# Shaping a minibinder against a bacterial HTH-like domain

Our target was a bacterial HTH-like domain-containing protein, possibly just one domain of it, and our binder was an 84-residue minibinder.

Target sequence: MNKNDLAKKLHDMYSNAPEGYQVAHIHLFGVKYADAIQRNHYKISEIVSLSGIRPSYATEVSKGIKLSKYVLPKN

Starting binder: ENEEEDEELLKYLSPESQRFLEEFFRDDFKKNIKEGKATVKLFADVYYIKDIEDEEINRKVWRALGRVELRKFAEEHGIEEEEQ

Predicted complex (target, then binder):
């Protein structure tokens, strides 16, 4: 997946999140796409910027990527 | 009472996994305790902890982790949680 594909996924996951779960879904994005982001050496800040969500959410994407070392998504 | 059962459940985690996940939930509780509790429920529905393949044990460990960290957070901040 390229950087723009990832940014669209992040945007969609954030936008479709139930109320009160936006940050949890940003974490889920980080878990699901950790390999793609790390393997291609994409900058998290650029993906967040392209997605249109708040720049401060880059920290939450990073937390999700770190979380991926310890968990597997069920879906 | 069930505190000992929770601590036994956390032993399913490697020390590194336990340290990371505890810190993760402490950060969430600092932001909003009510949403942190909701996040714990979501995690049990959407993630497996890698070294725990049994789904029920996975759920129990997630819930125990959330309870333990909430109790630690309450004690650290001097919140009166005498009912827990």

The site combined two helical stretches of the target, around Leu28 and Leu67, with a strand running from Val71 to Pro73. The binder laid two helices against this surface and paired its own strand with the target's.

Every structure you will meet, and every gain, loss or tie, was computed rather than measured. Each variant carried two substitutions in the binder and was compared with the reference, the best design up to that point.

## 1. Positions 38 and 45

We began with lysine in place of Ala38 and serine in place of Asp45, which left predicted affinity about as it was. Lysine lay against the target's Tyr21, as alanine had, and position 45 still only grazed target Lys74. The starting design remained the reference.

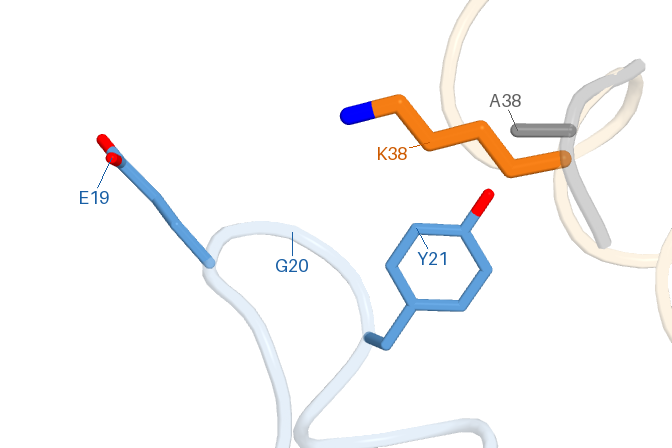
Lysine in place of Ala38 near target Glu19, Gly20 and Tyr21, with the old side chain gray, the new one orange and target residues blue. Each close-up shows one of several predicted models, with close polar atoms joined by dashes; the text counts only contacts that most of the models share.

## 2. Positions 21 and 38

With alanine in place of Leu21 and valine in place of Ala38, predicted binding was reduced. Valine kept the contact with target Tyr21, while alanine gave up a light touch on target Leu67. The binder's Asp28 also lost its salt bridge, but that had happened without cost in variant 1, so the contacts offered no clear explanation.

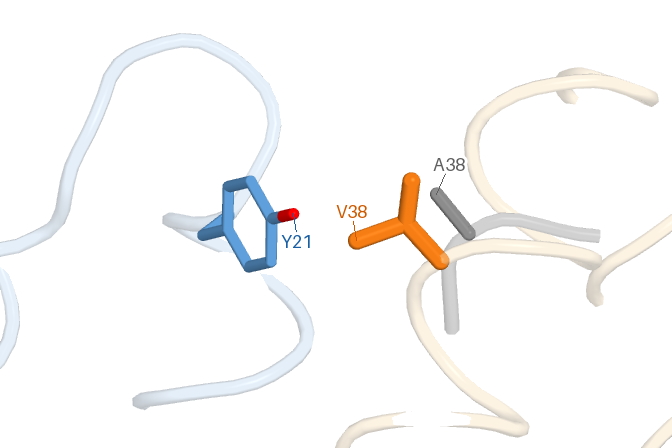
Valine in place of Ala38, beside target Tyr21.

## 3. Positions 20 and 21

Given tryptophan in place of Phe20 and lysine in place of Leu21, modelled binding dropped sharply. Phe20 had rested against the target's Lys66, Leu67 and Tyr70; now the binder could not be placed reliably. Extra bulk, or a charge beside that hydrophobic patch, may have been responsible.

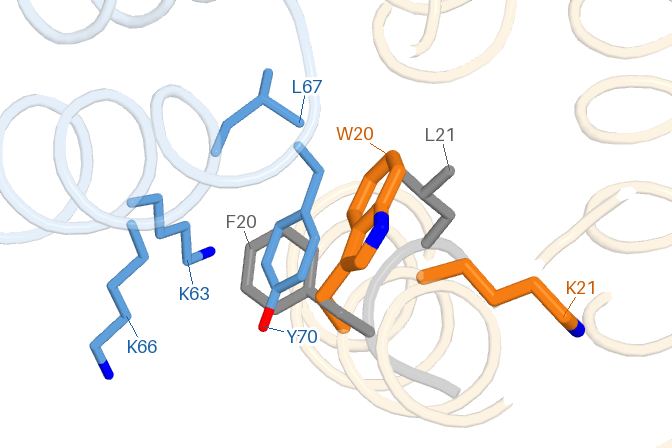
Tryptophan in place of Phe20 and lysine in place of Leu21, with target Lys63, Lys66, Leu67 and Tyr70.

## 4. Positions 42 and 47

Asparagine in place of Leu42 and tryptophan in place of Tyr47 amounted to a predicted setback. Tryptophan kept tyrosine's hydrophobic partners and added target Pro73. However, binder positions 42 and 38 both lost touch with target Tyr21, suggesting that a small polar amide covered that ring poorly.

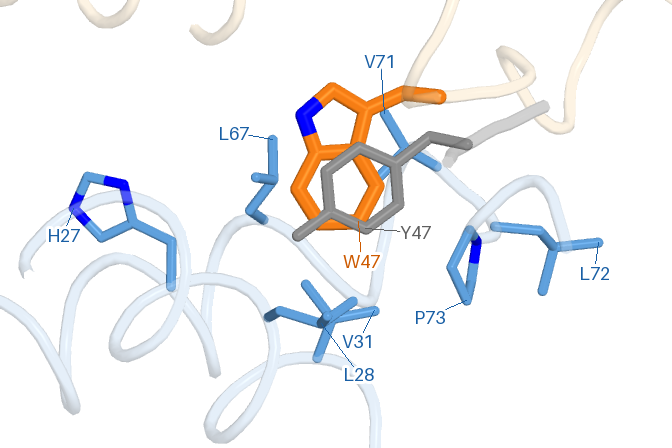
Tryptophan in place of Tyr47, among target Leu28, Val31, Leu67, Val71 and Pro73.

## 5. Positions 28 and 45

After tyrosine in place of Asp28 and glutamate in place of Asp45, computed affinity improved. Position 28 traded its salt bridge to target Lys63 for packing against target Val23 and His27, plus hydrogen bonds to that histidine and the backbone of target Ala24. Glu45 stayed peripheral, so tyrosine seemed the likelier contributor, though it was never tested alone. Both substitutions entered the reference.

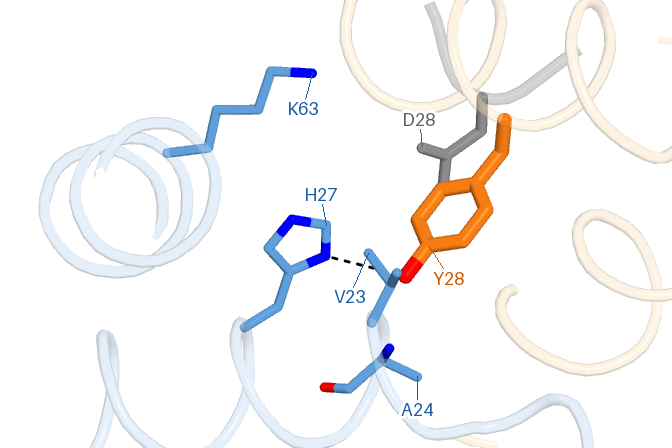
Tyrosine in place of Asp28, with target Val23, Ala24, His27 and Lys63.

## 6. Positions 47 and 51

There was reason to expect stronger binding from leucine in place of Tyr47 and glycine in place of Asp51. Leucine held on to the target's Leu28 and Val71 but let go of its Val31 and Pro73, while the binder's Val46 settled against target Leu28. Position 51 had no lasting contact either way. A compact side chain or a more flexible loop may have seated the strand better, and both were carried forward.

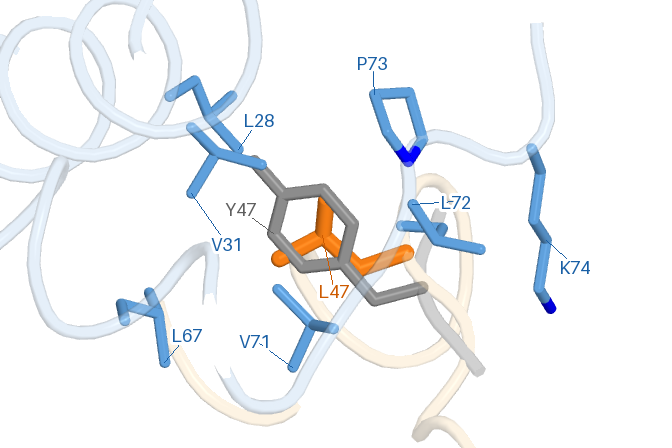
Leucine in place of Tyr47, facing target Leu28, Val31, Val71 and Pro73.

## 7. Positions 24 and 48

Next came tryptophan in place of Phe24 and phenylalanine in place of Tyr48, which greatly weakened predicted affinity. Tryptophan retained the target's His27 and Leu67 and added its Lys63, and position 48 kept its backbone hydrogen bond to target Leu72. The contacts did not explain the loss.

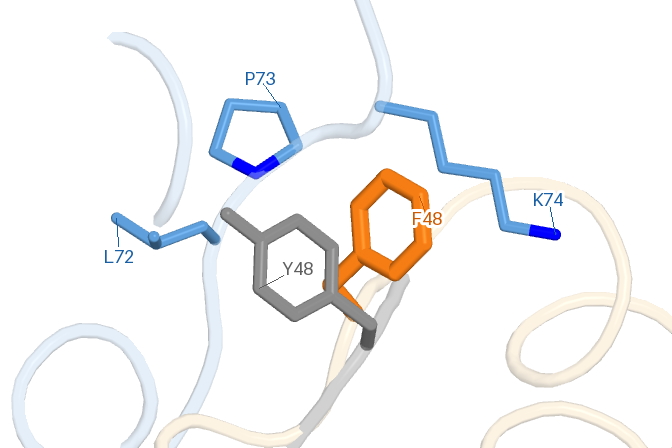
Phenylalanine in place of Tyr48, alongside target Leu72, Pro73 and Lys74.

## 8. Positions 35 and 47

With aspartate in place of Glu35 and glutamine in place of Leu47, modelled binding was reduced. The shorter aspartate scarcely reached target Gly20. Glutamine touched the target's Leu28, Val31 and Val71, but burying an amide among side chains that cannot hydrogen-bond probably carried a cost.

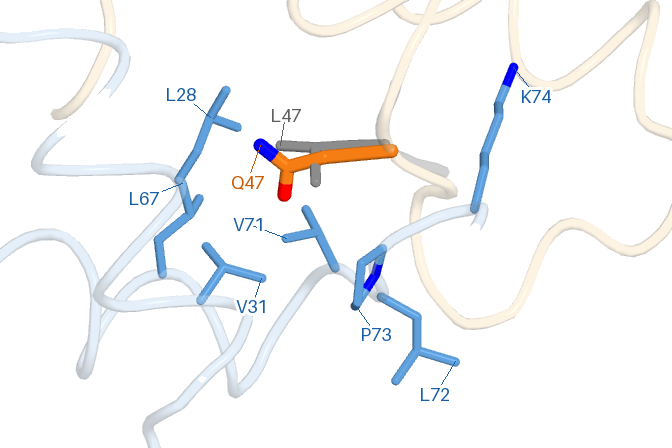
Glutamine in place of Leu47, near target Leu28, Val31 and Val71.

## 9. Positions 24 and 47

Given tyrosine in place of Phe24 and glutamine in place of Leu47, predicted binding dropped. Tyrosine added a hydrogen bond to target His27, while glutamine exchanged the target's Val71 for its Val31. Two setbacks now shared this glutamine, making polarity at position 47 the natural suspect.

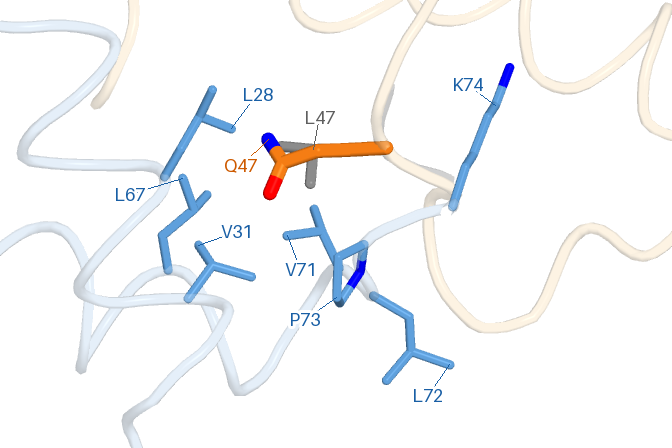
Glutamine in place of Leu47, with target Leu28, Val31, Leu67 and Val71.

## 10. Positions 43 and 50

Tyrosine in place of Phe43 and glutamine in place of Lys50 added up to a computed setback. Tyrosine preserved the old packing and gained a hydrogen bond to target His27. Glutamine, though, lost lysine's hydrogen bonds to the backbone of target Ser68 and Lys69. Carbonyls at the end of a helix welcome a positive charge, which may be why lysine suited this spot.

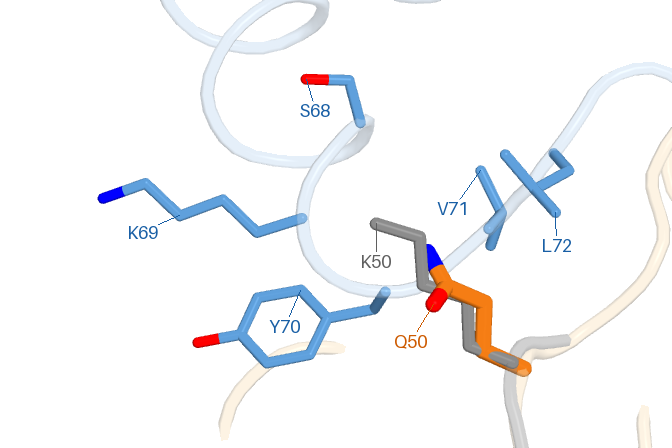
Glutamine in place of Lys50, beside target Ser68 through Leu72.

## 11. Positions 21 and 42

After phenylalanine in place of both Leu21 and Leu42, predicted affinity was essentially unchanged. Phe21 reached target Tyr70 and Val71, and Phe42 spread from the target's Tyr21 onto its Ala24, His25 and Leu28. The binder's Phe43 lost that same leucine, so gains and losses perhaps cancelled. Neither substitution was kept.

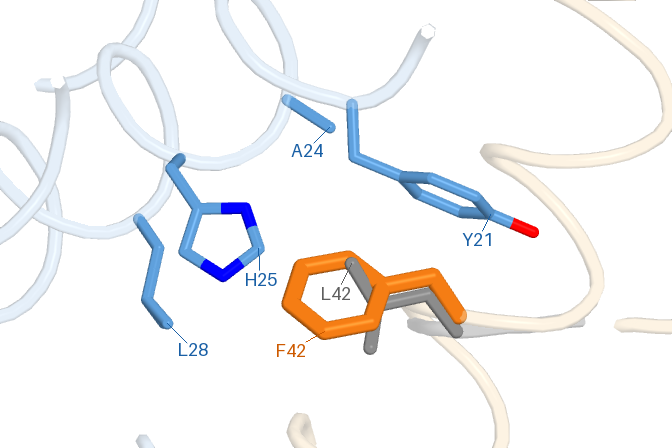
Phenylalanine in place of Leu42, against target Tyr21, Ala24, His25 and Leu28.

## 12. Positions 42 and 47

Phenylalanine in place of both Leu42 and Leu47 was expected to make binding neither stronger nor weaker. Phe42 spread as before, and Phe47 added the target's Val31, Leu67 and Pro73, while binder Phe43 again lost target Leu28. Touching more residues brought no evident benefit, and the reference stood.

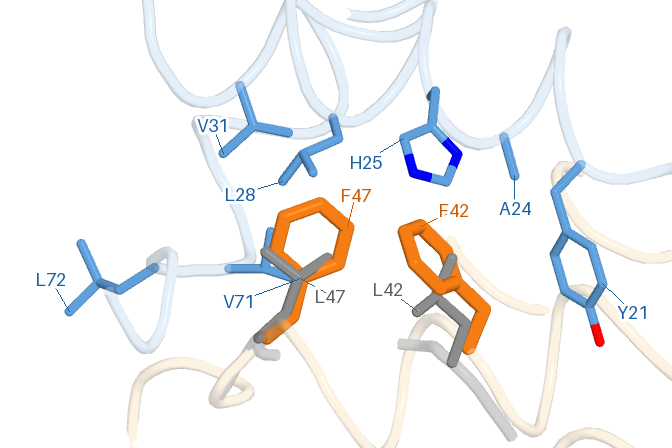
Phenylalanine in place of Leu42 and Leu47, with target Tyr21, Leu28, Val31 and Val71.

## 13. Positions 18 and 45

Arginine in place of Gln18 and aspartate in place of Glu45 left modelled affinity much as it was. Position 18 formed no stable contact, and either acid at 45 merely brushed target Lys74. Neither was retained, but this reversal at 45 supported tyrosine as the source of the gain in variant 5.

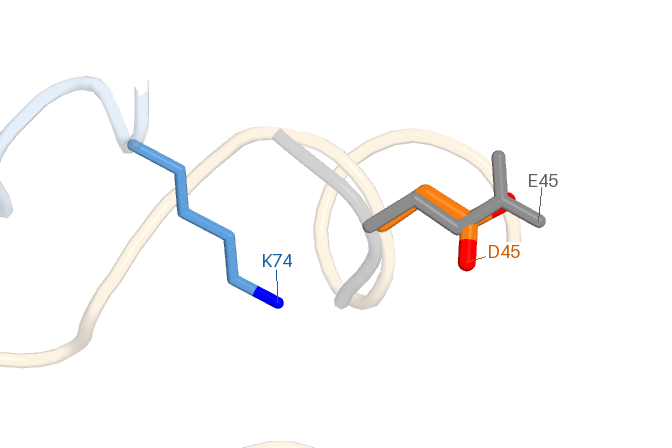
Aspartate in place of Glu45, near target Lys74.

## 14. Positions 1 and 24

With glycine in place of Glu1 and tyrosine in place of Phe24, predicted binding was enhanced. The ring still lay against target His27 and Leu67, and now hydrogen-bonded to the histidine. Position 1 stayed off the interface, so that bond was the plausible cause, perhaps masked by Gln47 in variant 9. This pair joined the reference.

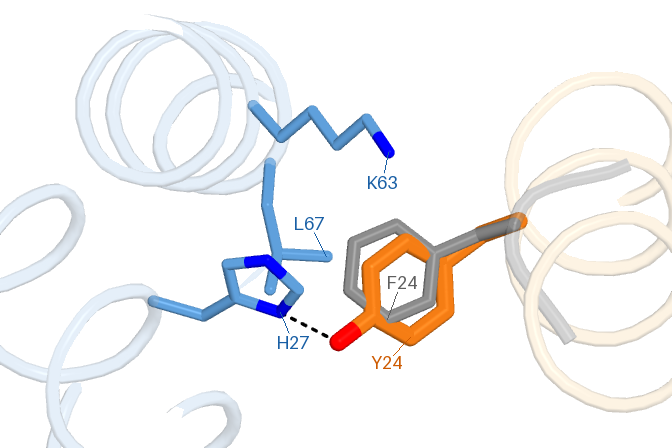
Tyrosine in place of Phe24, with target His27, Lys63 and Leu67.

## 15. Positions 47 and 50

Given arginine in place of Leu47 and methionine in place of Lys50, computed binding fell steeply. Arginine lost the packing against target Leu28 and Val71, making only a backbone bond to target Leu72. Methionine kept none of lysine's hydrogen bonds, and the binder shifted. Charge had apparently been moved from a polar site to a greasy one.

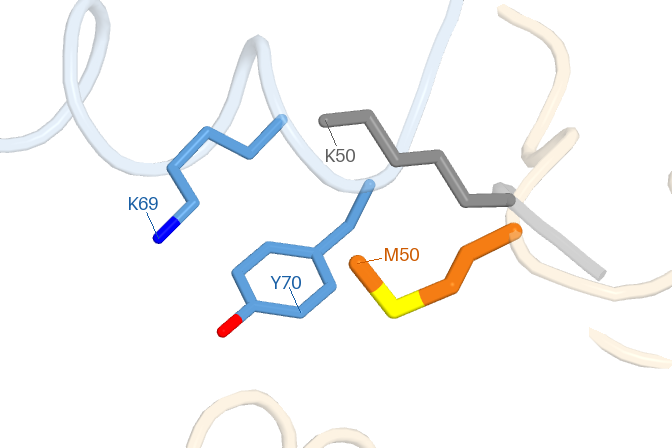
Methionine in place of Lys50 near target Lys69 and Tyr70, with the old binder overlaid on the new pose.

## 16. Positions 16 and 38

Methionine in place of Glu16 and arginine in place of Ala38 came out as a neutral change in the predictions. Methionine surrendered a salt bridge to target Lys69 and a hydrogen bond to target Tyr70, while arginine added contact with target Gly20. These effects may have been small or offsetting, and the reference stayed.

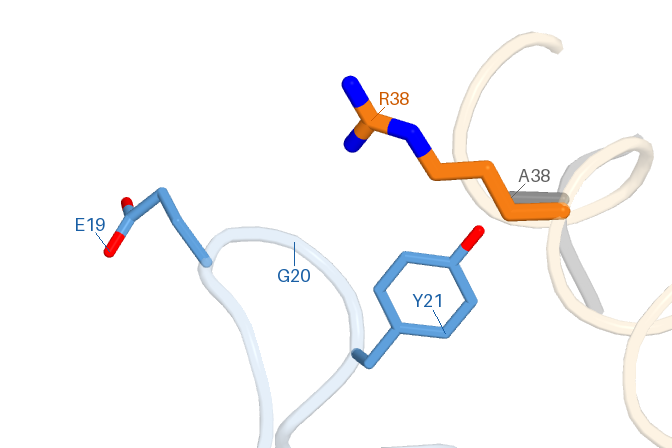
Arginine in place of Ala38, beside target Glu19, Gly20 and Tyr21.

## 17. Positions 17 and 47

After leucine in place of Ser17 and isoleucine in place of Leu47, predicted affinity was greatly reduced. Leu17 leaned on target Tyr70, which serine had only skimmed. Isoleucine lost target Leu28 and lay along the target's strand, and binder Tyr24 lost target Leu67. Either added bulk at 17 or branching near the backbone at 47 could have disturbed the hydrophobic centre.

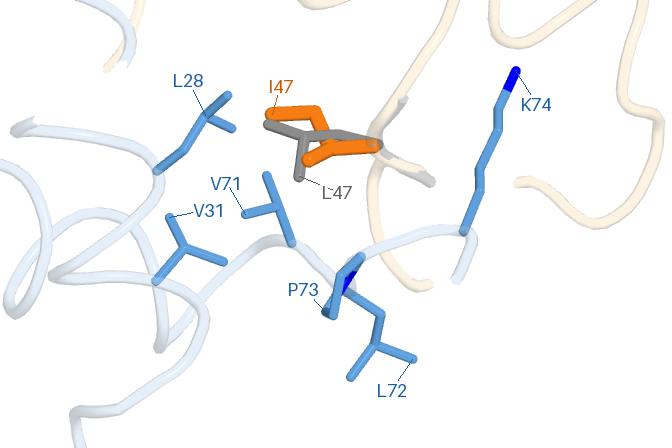
Isoleucine in place of Leu47, with target Leu28, Val71, Leu72 and Pro73.

## 18. Positions 48 and 50

There was reason to expect far weaker binding from tryptophan in place of Tyr48 and leucine in place of Lys50. Both positions lost their backbone hydrogen bonds, to target Leu72 and Tyr70 respectively. Tryptophan found no lasting partner and leucine ended up against target Ala24, suggesting that the strand pairing had come apart.

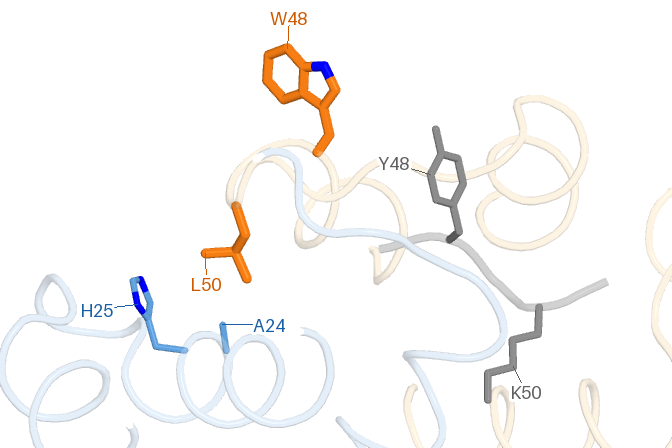
Tryptophan in place of Tyr48 and leucine in place of Lys50, with target Ala24 and His25 and the old binder overlaid on the new pose.

## What this target wants from a binder

The best design was variant 14, predicted to bind far better than the start. It carried Gly1, Tyr24, Tyr28, Glu45, Leu47 and Gly51.

Final binder: GNEEEDEELLKYLSPESQRFLEEYFRDYFKKNIKEGKATVKLFAEVLYIKGIEDEEINRKVWRALGRVELRKFAEEHGIEEEEQ

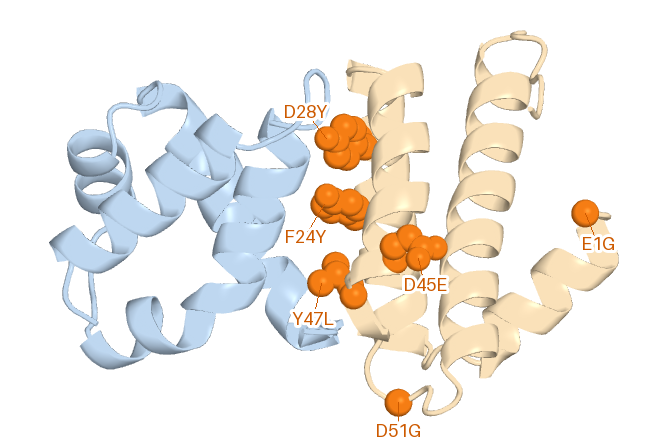
The whole final complex, with the target pale blue, the binder pale orange and side chains that differ from the start as orange spheres.

So what should you take away? The predictions favored a hydrophobic centre, with the binder's Phe20, Leu42, Phe43 and Leu47 covering the target's Tyr21, Leu28, Leu67 and Val71. Phenylalanine was tolerated at 42 and 47. They also favored designs with tyrosine at binder positions 24 and 28, near target His27, although Tyr28 was not among the final model's main contacts. Along the target's strand, they favored keeping binder Tyr48 and Lys50, which paired with its backbone, the lysine also reaching the adjoining helix end.

Because substitutions came in pairs, the warnings are less certain. The predictions disfavored variants with polar, charged or beta-branched residues at binder position 47, asparagine at 42, alanine or lysine at 21, tryptophan at any position tried, or a replacement for Tyr48 or Lys50.